# Minibinder substitutions at the C-terminal site of a peptidyl-tRNA hydrolase

A leucine near the C-terminus, set between an arginine and a tryptophan, marked this site on an Agaricomycetes peptidyl-tRNA hydrolase. The 68-residue minibinder met the site mainly with its third helix and second strand. All structures and effects described here were computed, and none was measured experimentally.

Target sequence: MLETAAQETSPQKQPLVMQLIVRRDLLDTEAWGVGPLMAQTAHAAVAVIHETKQRPETVDYLDDLKNMHKVVMQTPSLVTLEKLAASLSNAEPPIPYHLWVEQPENVPTCLALAPNRRDKLIRKALDKSSCRLWKS

Starting binder: GEVNVAALKKLVKAVMESGEEEAEALIAEFAAENNLSTDKVKILVDIFADEIEAGDGDDDGDSSVYVN

Folding the sequences together gives this model.
């Protein structure tokens, strides 16, 4: 495990980040345009912030608007996106997220994690669901 | 910011072979060269290192990743 930023002694914390996990098959197979996909990430991001606005990590994230770091990640399919959601819900303690479901089609499109510092449970859940950096 | 995958891979492999002080210097140099904060680079390094350890980090040198 690489820990370059985290190998310092106890006082220094990892940066806060919001991961936005988007189904890659929506672009590659389902022919969604990039505009609609960008909207999915915005929906998920706003929803997770709204739902977690009282969490200390979300408060800290929003208090520093210049550094509201986000990364867009991809997962191959609906199956892997829903596997991620289940893993996060079943974690102990549960890991807060929002799974955006686009209407009227009832299509899950994007999962946003509440702002976090990439602890072990989060990293494991992302890996098990084949979540990787979005490649352009 | 946008970061080329081949460049990120080189950085991450160098960081994985380095002690803490050297890794911090490599990250700072990469951040300056790419006009990114060190926090943004650290986020990308951490994620891509996990991908390398999973066997996924060596696909497309022309592609780019993005952190904001």
């Amino acid at each position: 495990m690489l820990e370059t930023a985290a190998q310092e002694t106890s006082p220094q914390k990892q940066p806060l980040v919001m991961q936005l996990i988007v189904r890659r098959d929506l672009l590659d197979t389902e022919a969604w345009g990039v505009g609609p996909l960008m909207a999915q990430t915005a929906h998920a991001a706003v929803a997770v912030i709204h739902e977690t606005k009282q969490r200390p990590e979300t408060v800290d994230y929003l208090d520093d608007l210049k550094n509201m770091h986000k990364v867009v990640m991809q997962t191959p399919s609906l199956v892997t996106l829903e596997k991620l959601a289940a893993s996060l819900s079943n974690a102990e303690p549960p890991i807060p997220y929002h799974l955006w479901v686009e209407q009227p089609e009832n299509v899950p499109t994007c999962l946003a994690l509440a702002p976090n510092r990439r602890d072990k449970l989060i990293r494991k859940a992302l890996d098990k669901s084949s979540c990787r950096l979005w490649k352009s | 910011g946008e970061v080329n995958v081949a460049a990120l891979k080189k950085l991450v492999k160098a960081v994985m072979e380095s002690g803490e002080e050297e890794a911090e210097a490599l990250i700072a140099e990469f951040a300056a060269e790419n006009n990114l904060s060190t926090d943004k680079v650290k986020i990308l390094v951490d994620i891509f290192a996990d991908e390398i350890e999973a066997g996924d980090g060596d696909d497309d040198g022309d592609s780019s990743v993005y952190v904001n």

Each variant was compared with the parent sequence, the best design up to that point. Substitutions were made only in the binder and were carried forward only where stated.

## 1. A49G

A49, in helix 3, had no lasting contact with the target. Replacing it with glycine left predicted binding essentially unchanged. G49 made no steady contact either, so the methyl group appeared dispensable, although binder D59 newly met target K135.

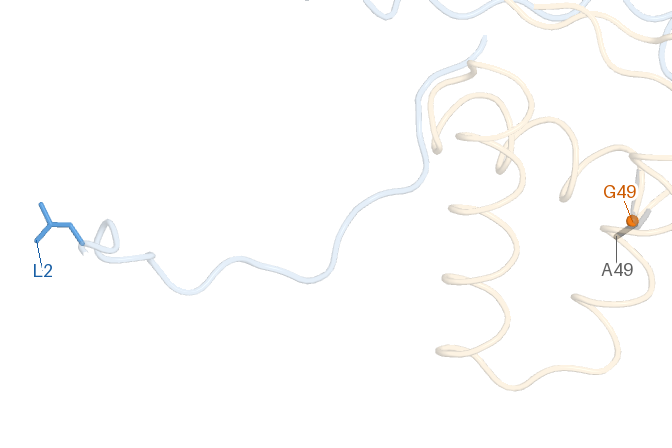
A49G is shown with target L2, with the old side chain gray, the new one orange and target residues blue. These views use one predicted model apiece and draw its polar contacts as dashes; some don't hold up in repeat predictions, and the text doesn't count them.

## 2. E24I and E51P

E24, in helix 2, had no steady target contact. E51, in helix 3, lay against target R132, hydrogen-bonded to the L133 backbone and formed a salt bridge with K135. The variant was far inferior by the score, and the model could not place it reliably. Proline lacks the carboxylate and disrupts helices, making E51P the likelier cause, though it was not tested alone.

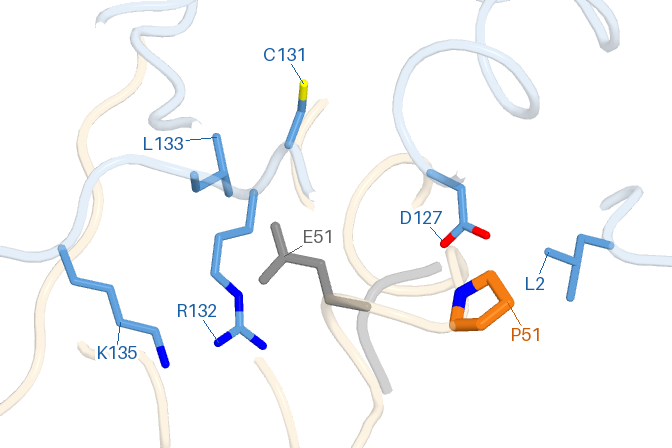
E51P is shown with target R132, L133 and K135.

## 3. D56A

The loop residue D56 formed a salt bridge with target R132. The calculation had no real preference between it and alanine. A56 still touched R132, suggesting that the charge pairing added little.

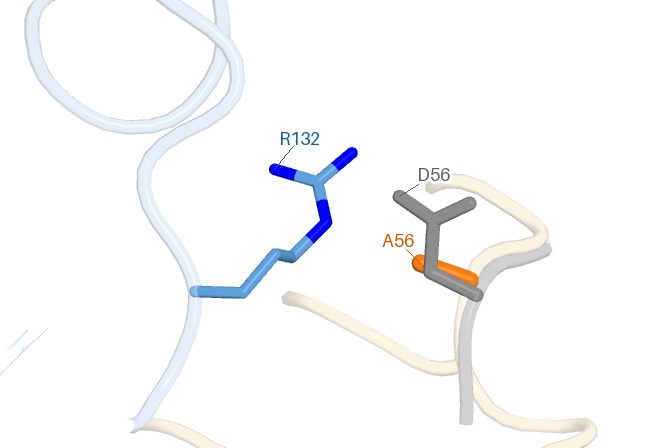
D56A is shown with target R132.

## 4. F48L

F48, in helix 3, rested against target L133. With leucine there, the binder was about as likely to bind, by the model. L48 only grazed L133, so close contact from this position seemed optional.

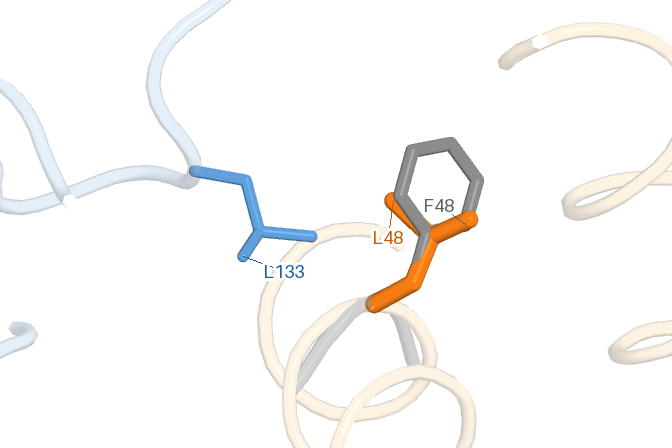
F48L is shown with target L133.

## 5. D46E and I47L

In helix 3, D46 hydrogen-bonded through its backbone to target R118, while I47 nestled against V71, R118 and L133. Together the substitutions were predicted to diminish binding. E46 touched target R123 and formed a salt bridge with R118, but binder D50 lost its own bridge to R118. L47 kept V71 and L133, while contact with R118 passed to binder I43. Even conservative changes may have upset the fit around this arginine.

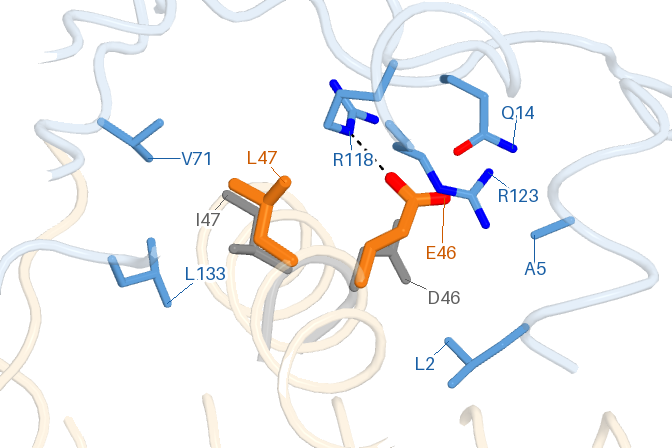
D46E and I47L are shown with target V71, R118, R123 and L133.

## 6. K42R

K42, in helix 3, only brushed target Q12. Arginine was neither superior nor inferior by the score. R42 found no steady partner, consistent with a peripheral position.

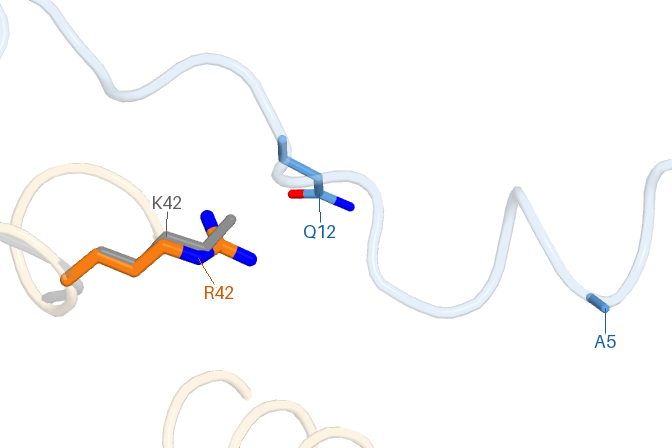
K42R is shown with target A5 and Q12.

## 7. I47D and E51Y

I47 sat against target V71, R118 and L133, while E51 engaged R132, L133 and K135. The calculation strongly disfavored this pair, and no dependable binding arrangement emerged. Aspartate would put a charge against nonpolar side chains, and tyrosine could not supply the salt bridge to K135. Either might have been responsible.

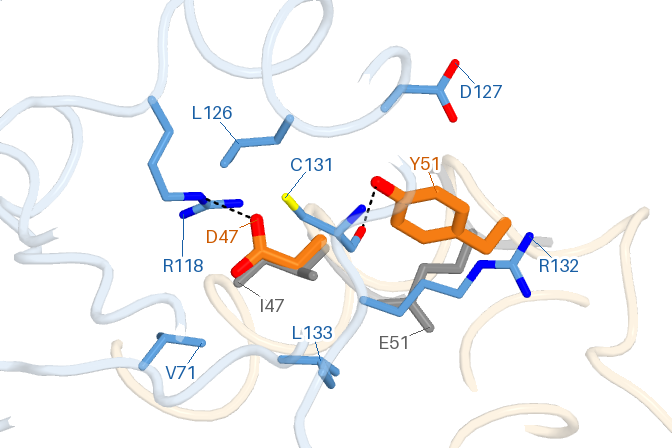
I47D and E51Y are shown with target V71, R118, R132 and L133.

## 8. E20N and S64N

E20, in helix 2, made no regular target contact, and S64, in strand 2, shared a backbone hydrogen bond with target S136. The two asparagines were predicted to stabilize the complex, and the variant became the parent sequence. N20 hydrogen-bonded to the backbone of target A5, N64 kept the S136 bond, and binder Y66 gained a hydrogen bond to S136. These additions may explain the gain, but neither substitution was isolated.

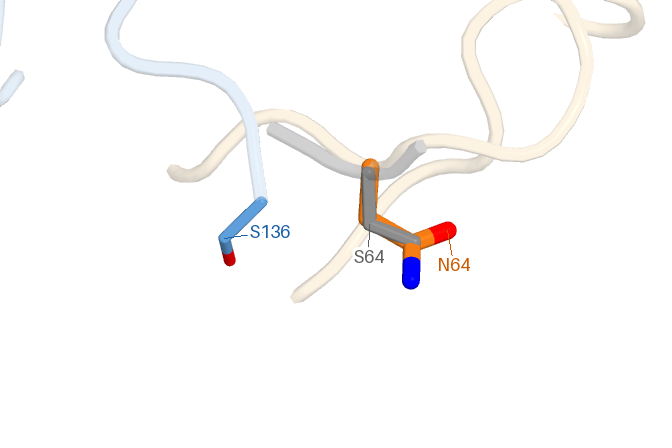
S64N is shown with target S136.

## 9. K40Q and N68E

K40, in helix 3, leaned on target H69, and N68, ending strand 2, paired its backbone with that of K70. This variant was more likely to bind, by the model, and both substitutions were carried forward. Q40 retained H69, while E68 kept the K70 bond and hydrogen-bonded through its backbone to H69. Binder Y66 added bonds to the target's V72 and S136 backbones. Both changes made the binder more negative, which plausibly suited this basic site.

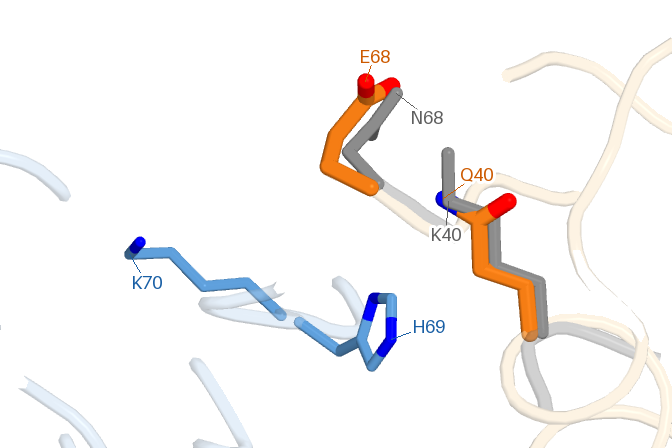
K40Q and N68E are shown with target H69 and K70.

## 10. N64S and V67W

In strand 2, N64 was backbone-bonded to target S136, and V67 lightly touched K70. The variant was predicted to destabilize the complex greatly. S64 kept the backbone bond and W67 contacted target V71, but binder Y66 exchanged its hydrogen bonds with V72 and S136 for a backbone bond with W134. The bulky tryptophan may have displaced the strand, although the return to serine could also have contributed.

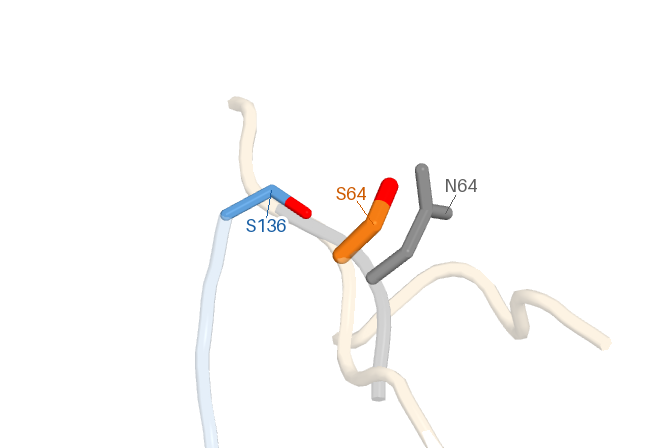
N64S is shown with target S136.

## 11. E51R and A54L

E51 held target R132, L133 and K135, while A54, also in helix 3, skimmed D127 and R132. By the model, this variant was much less likely to bind. R51 lost the L133 and K135 bonds and brought a positive charge close to R132, probably causing repulsion. L54 made no steady contact, and binder Y66 lost its bond to the S136 backbone.

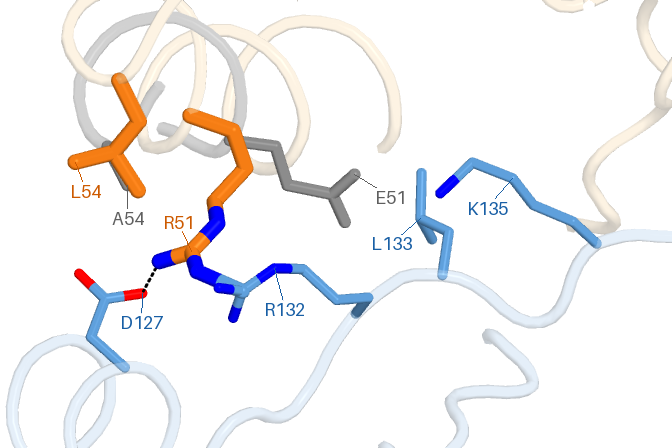
E51R and A54L are shown with target D127, R132, L133 and K135.

## 12. Q40R and F48I

In helix 3, Q40 contacted target H69 and F48 contacted L133. The substitutions were disfavored by the calculation. R40 gained a hydrogen bond to H69 and I48 still reached L133, but binder Y66 lost its bonds to the V72 and S136 backbones. The restored positive charge or the branched isoleucine may have shifted the fit, but the contacts did not settle which.

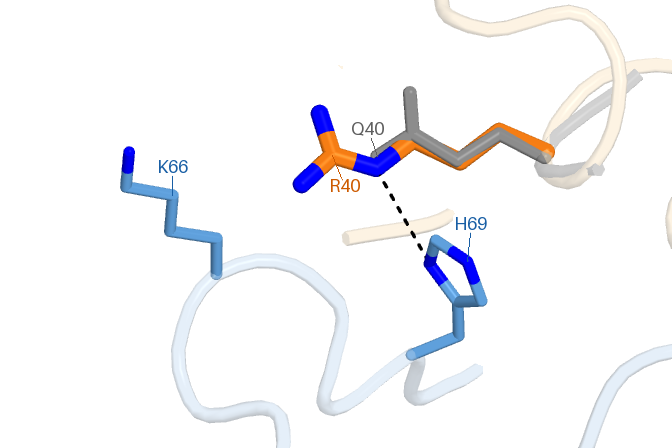
Q40R is shown with target K66 and H69.

## 13. E51A and E68M

E51 bonded to target L133 and K135 beside R132, and E68 made backbone bonds to H69 and K70. The variant proved inferior by the score. M68 preserved those backbone bonds, whereas A51 kept only the R132 contact. The missing bonds at position 51 offered the simplest explanation, though removing two negative charges may also have mattered.

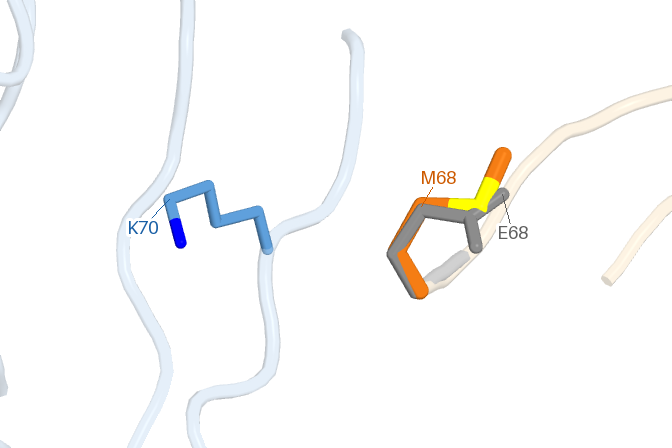
E68M is shown with target K70.

## 14. E51M and A54S

E51 linked target R132, L133 and K135, and A54 lay at the fringe of D127 and R132. Predicted binding diminished with this pair. S54 gained a hydrogen bond to D127, but M51 retained only R132. Binder F48 also lost contact with L133, and Y66 lost its bond to the S136 backbone. A side chain of similar length apparently could not stand in for the carboxylate.

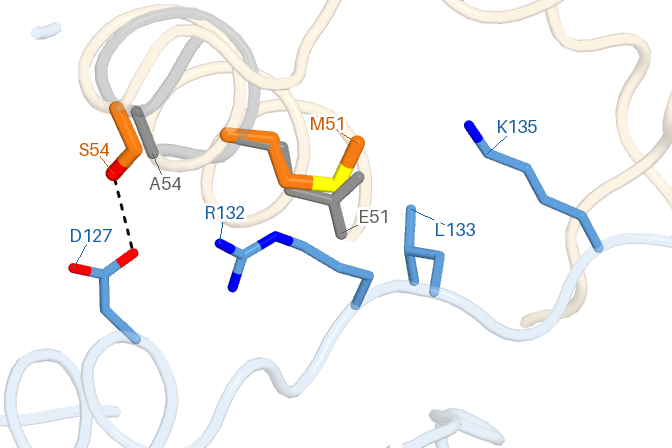
E51M and A54S are shown with target D127, R132, L133 and K135.

## 15. S37L and E51F

The loop residue S37 just reached target H69, while E51 made its contacts with R132, L133 and K135. The calculation disfavored the variant by a wide margin. L37 made only glancing contacts with target K66, N67 and H69. F51 lay against C131 and R132 without the glutamate's polar bonds, suggesting that nonpolar contact was a poor replacement.

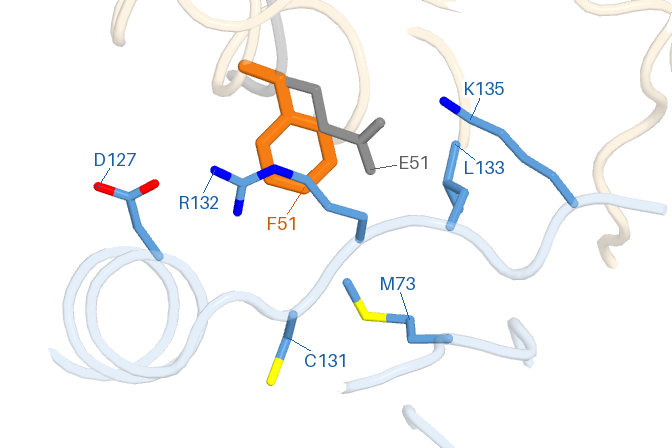
E51F is shown with target C131, R132, L133 and K135.

## 16. S63L

S63, in the loop before strand 2, made faint contact with target K135 and S136. Leucine was predicted to boost binding and was kept. L63 settled against both residues, probably covering the aliphatic part of the lysine. Binder Y66 lost its backbone bond to V72, which was therefore not essential to a predicted gain.

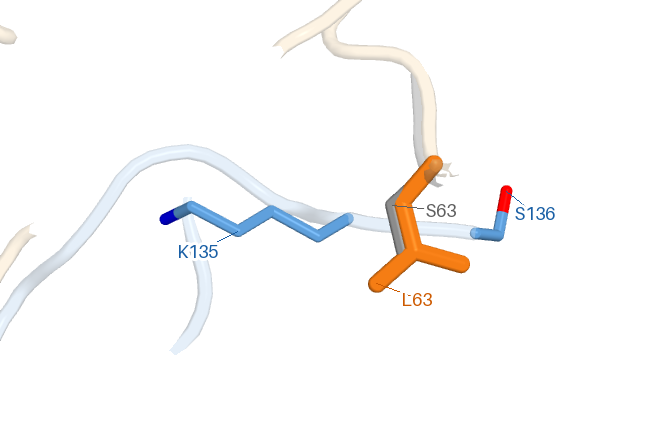
S63L is shown with target K135 and S136.

## The resulting design

The best design carried E20N, K40Q, S63L, S64N and N68E. It was far superior to the starting binder by the score, and its interface was predicted with confidence.

Final binder: GEVNVAALKKLVKAVMESGNEEAEALIAEFAAENNLSTDQVKILVDIFADEIEAGDGDDDGDLNVYVE

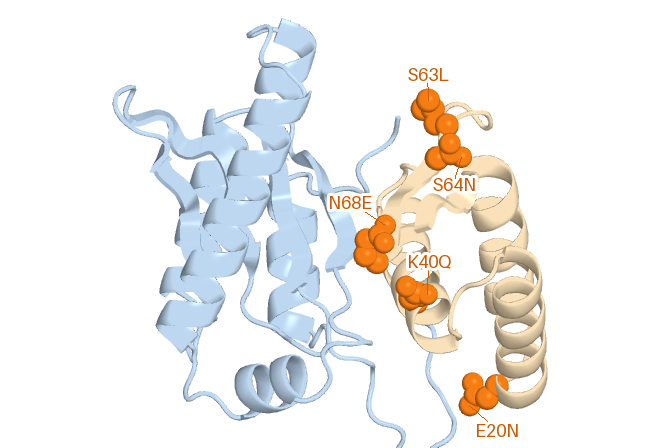
The whole final complex is shown with the target pale blue, the binder pale orange and the side chains that differ from the start as orange spheres.

## What this target wants from a binder

The predictions favored a nonpolar core bordered by acids. Binder I43, L44, I47 and V65 together covered target P15, V17, V71 and L133, while D50 paired with R118 and R123. Glutamate at 51 bonded to both the L133 backbone and K135. Every variant replacing it was disfavored, although each also carried a second substitution.

Along strand 2, the preferred designs kept backbone bonds from positions 64 and 68 to target S136 and K70, with Y66 hydrogen-bonded to S136. Leucine at 63 was the only gain isolated to one substitution. N20 with N64, and Q40 with E68, were favored as pairs. Positions 42, 48, 49 and 56 tolerated the single changes tried.

The calculations argued against positive charge near target R132, an acid at binder position 47, rearranged contacts around target R118 and tryptophan at binder position 67. Each of these cautions rested on a paired substitution.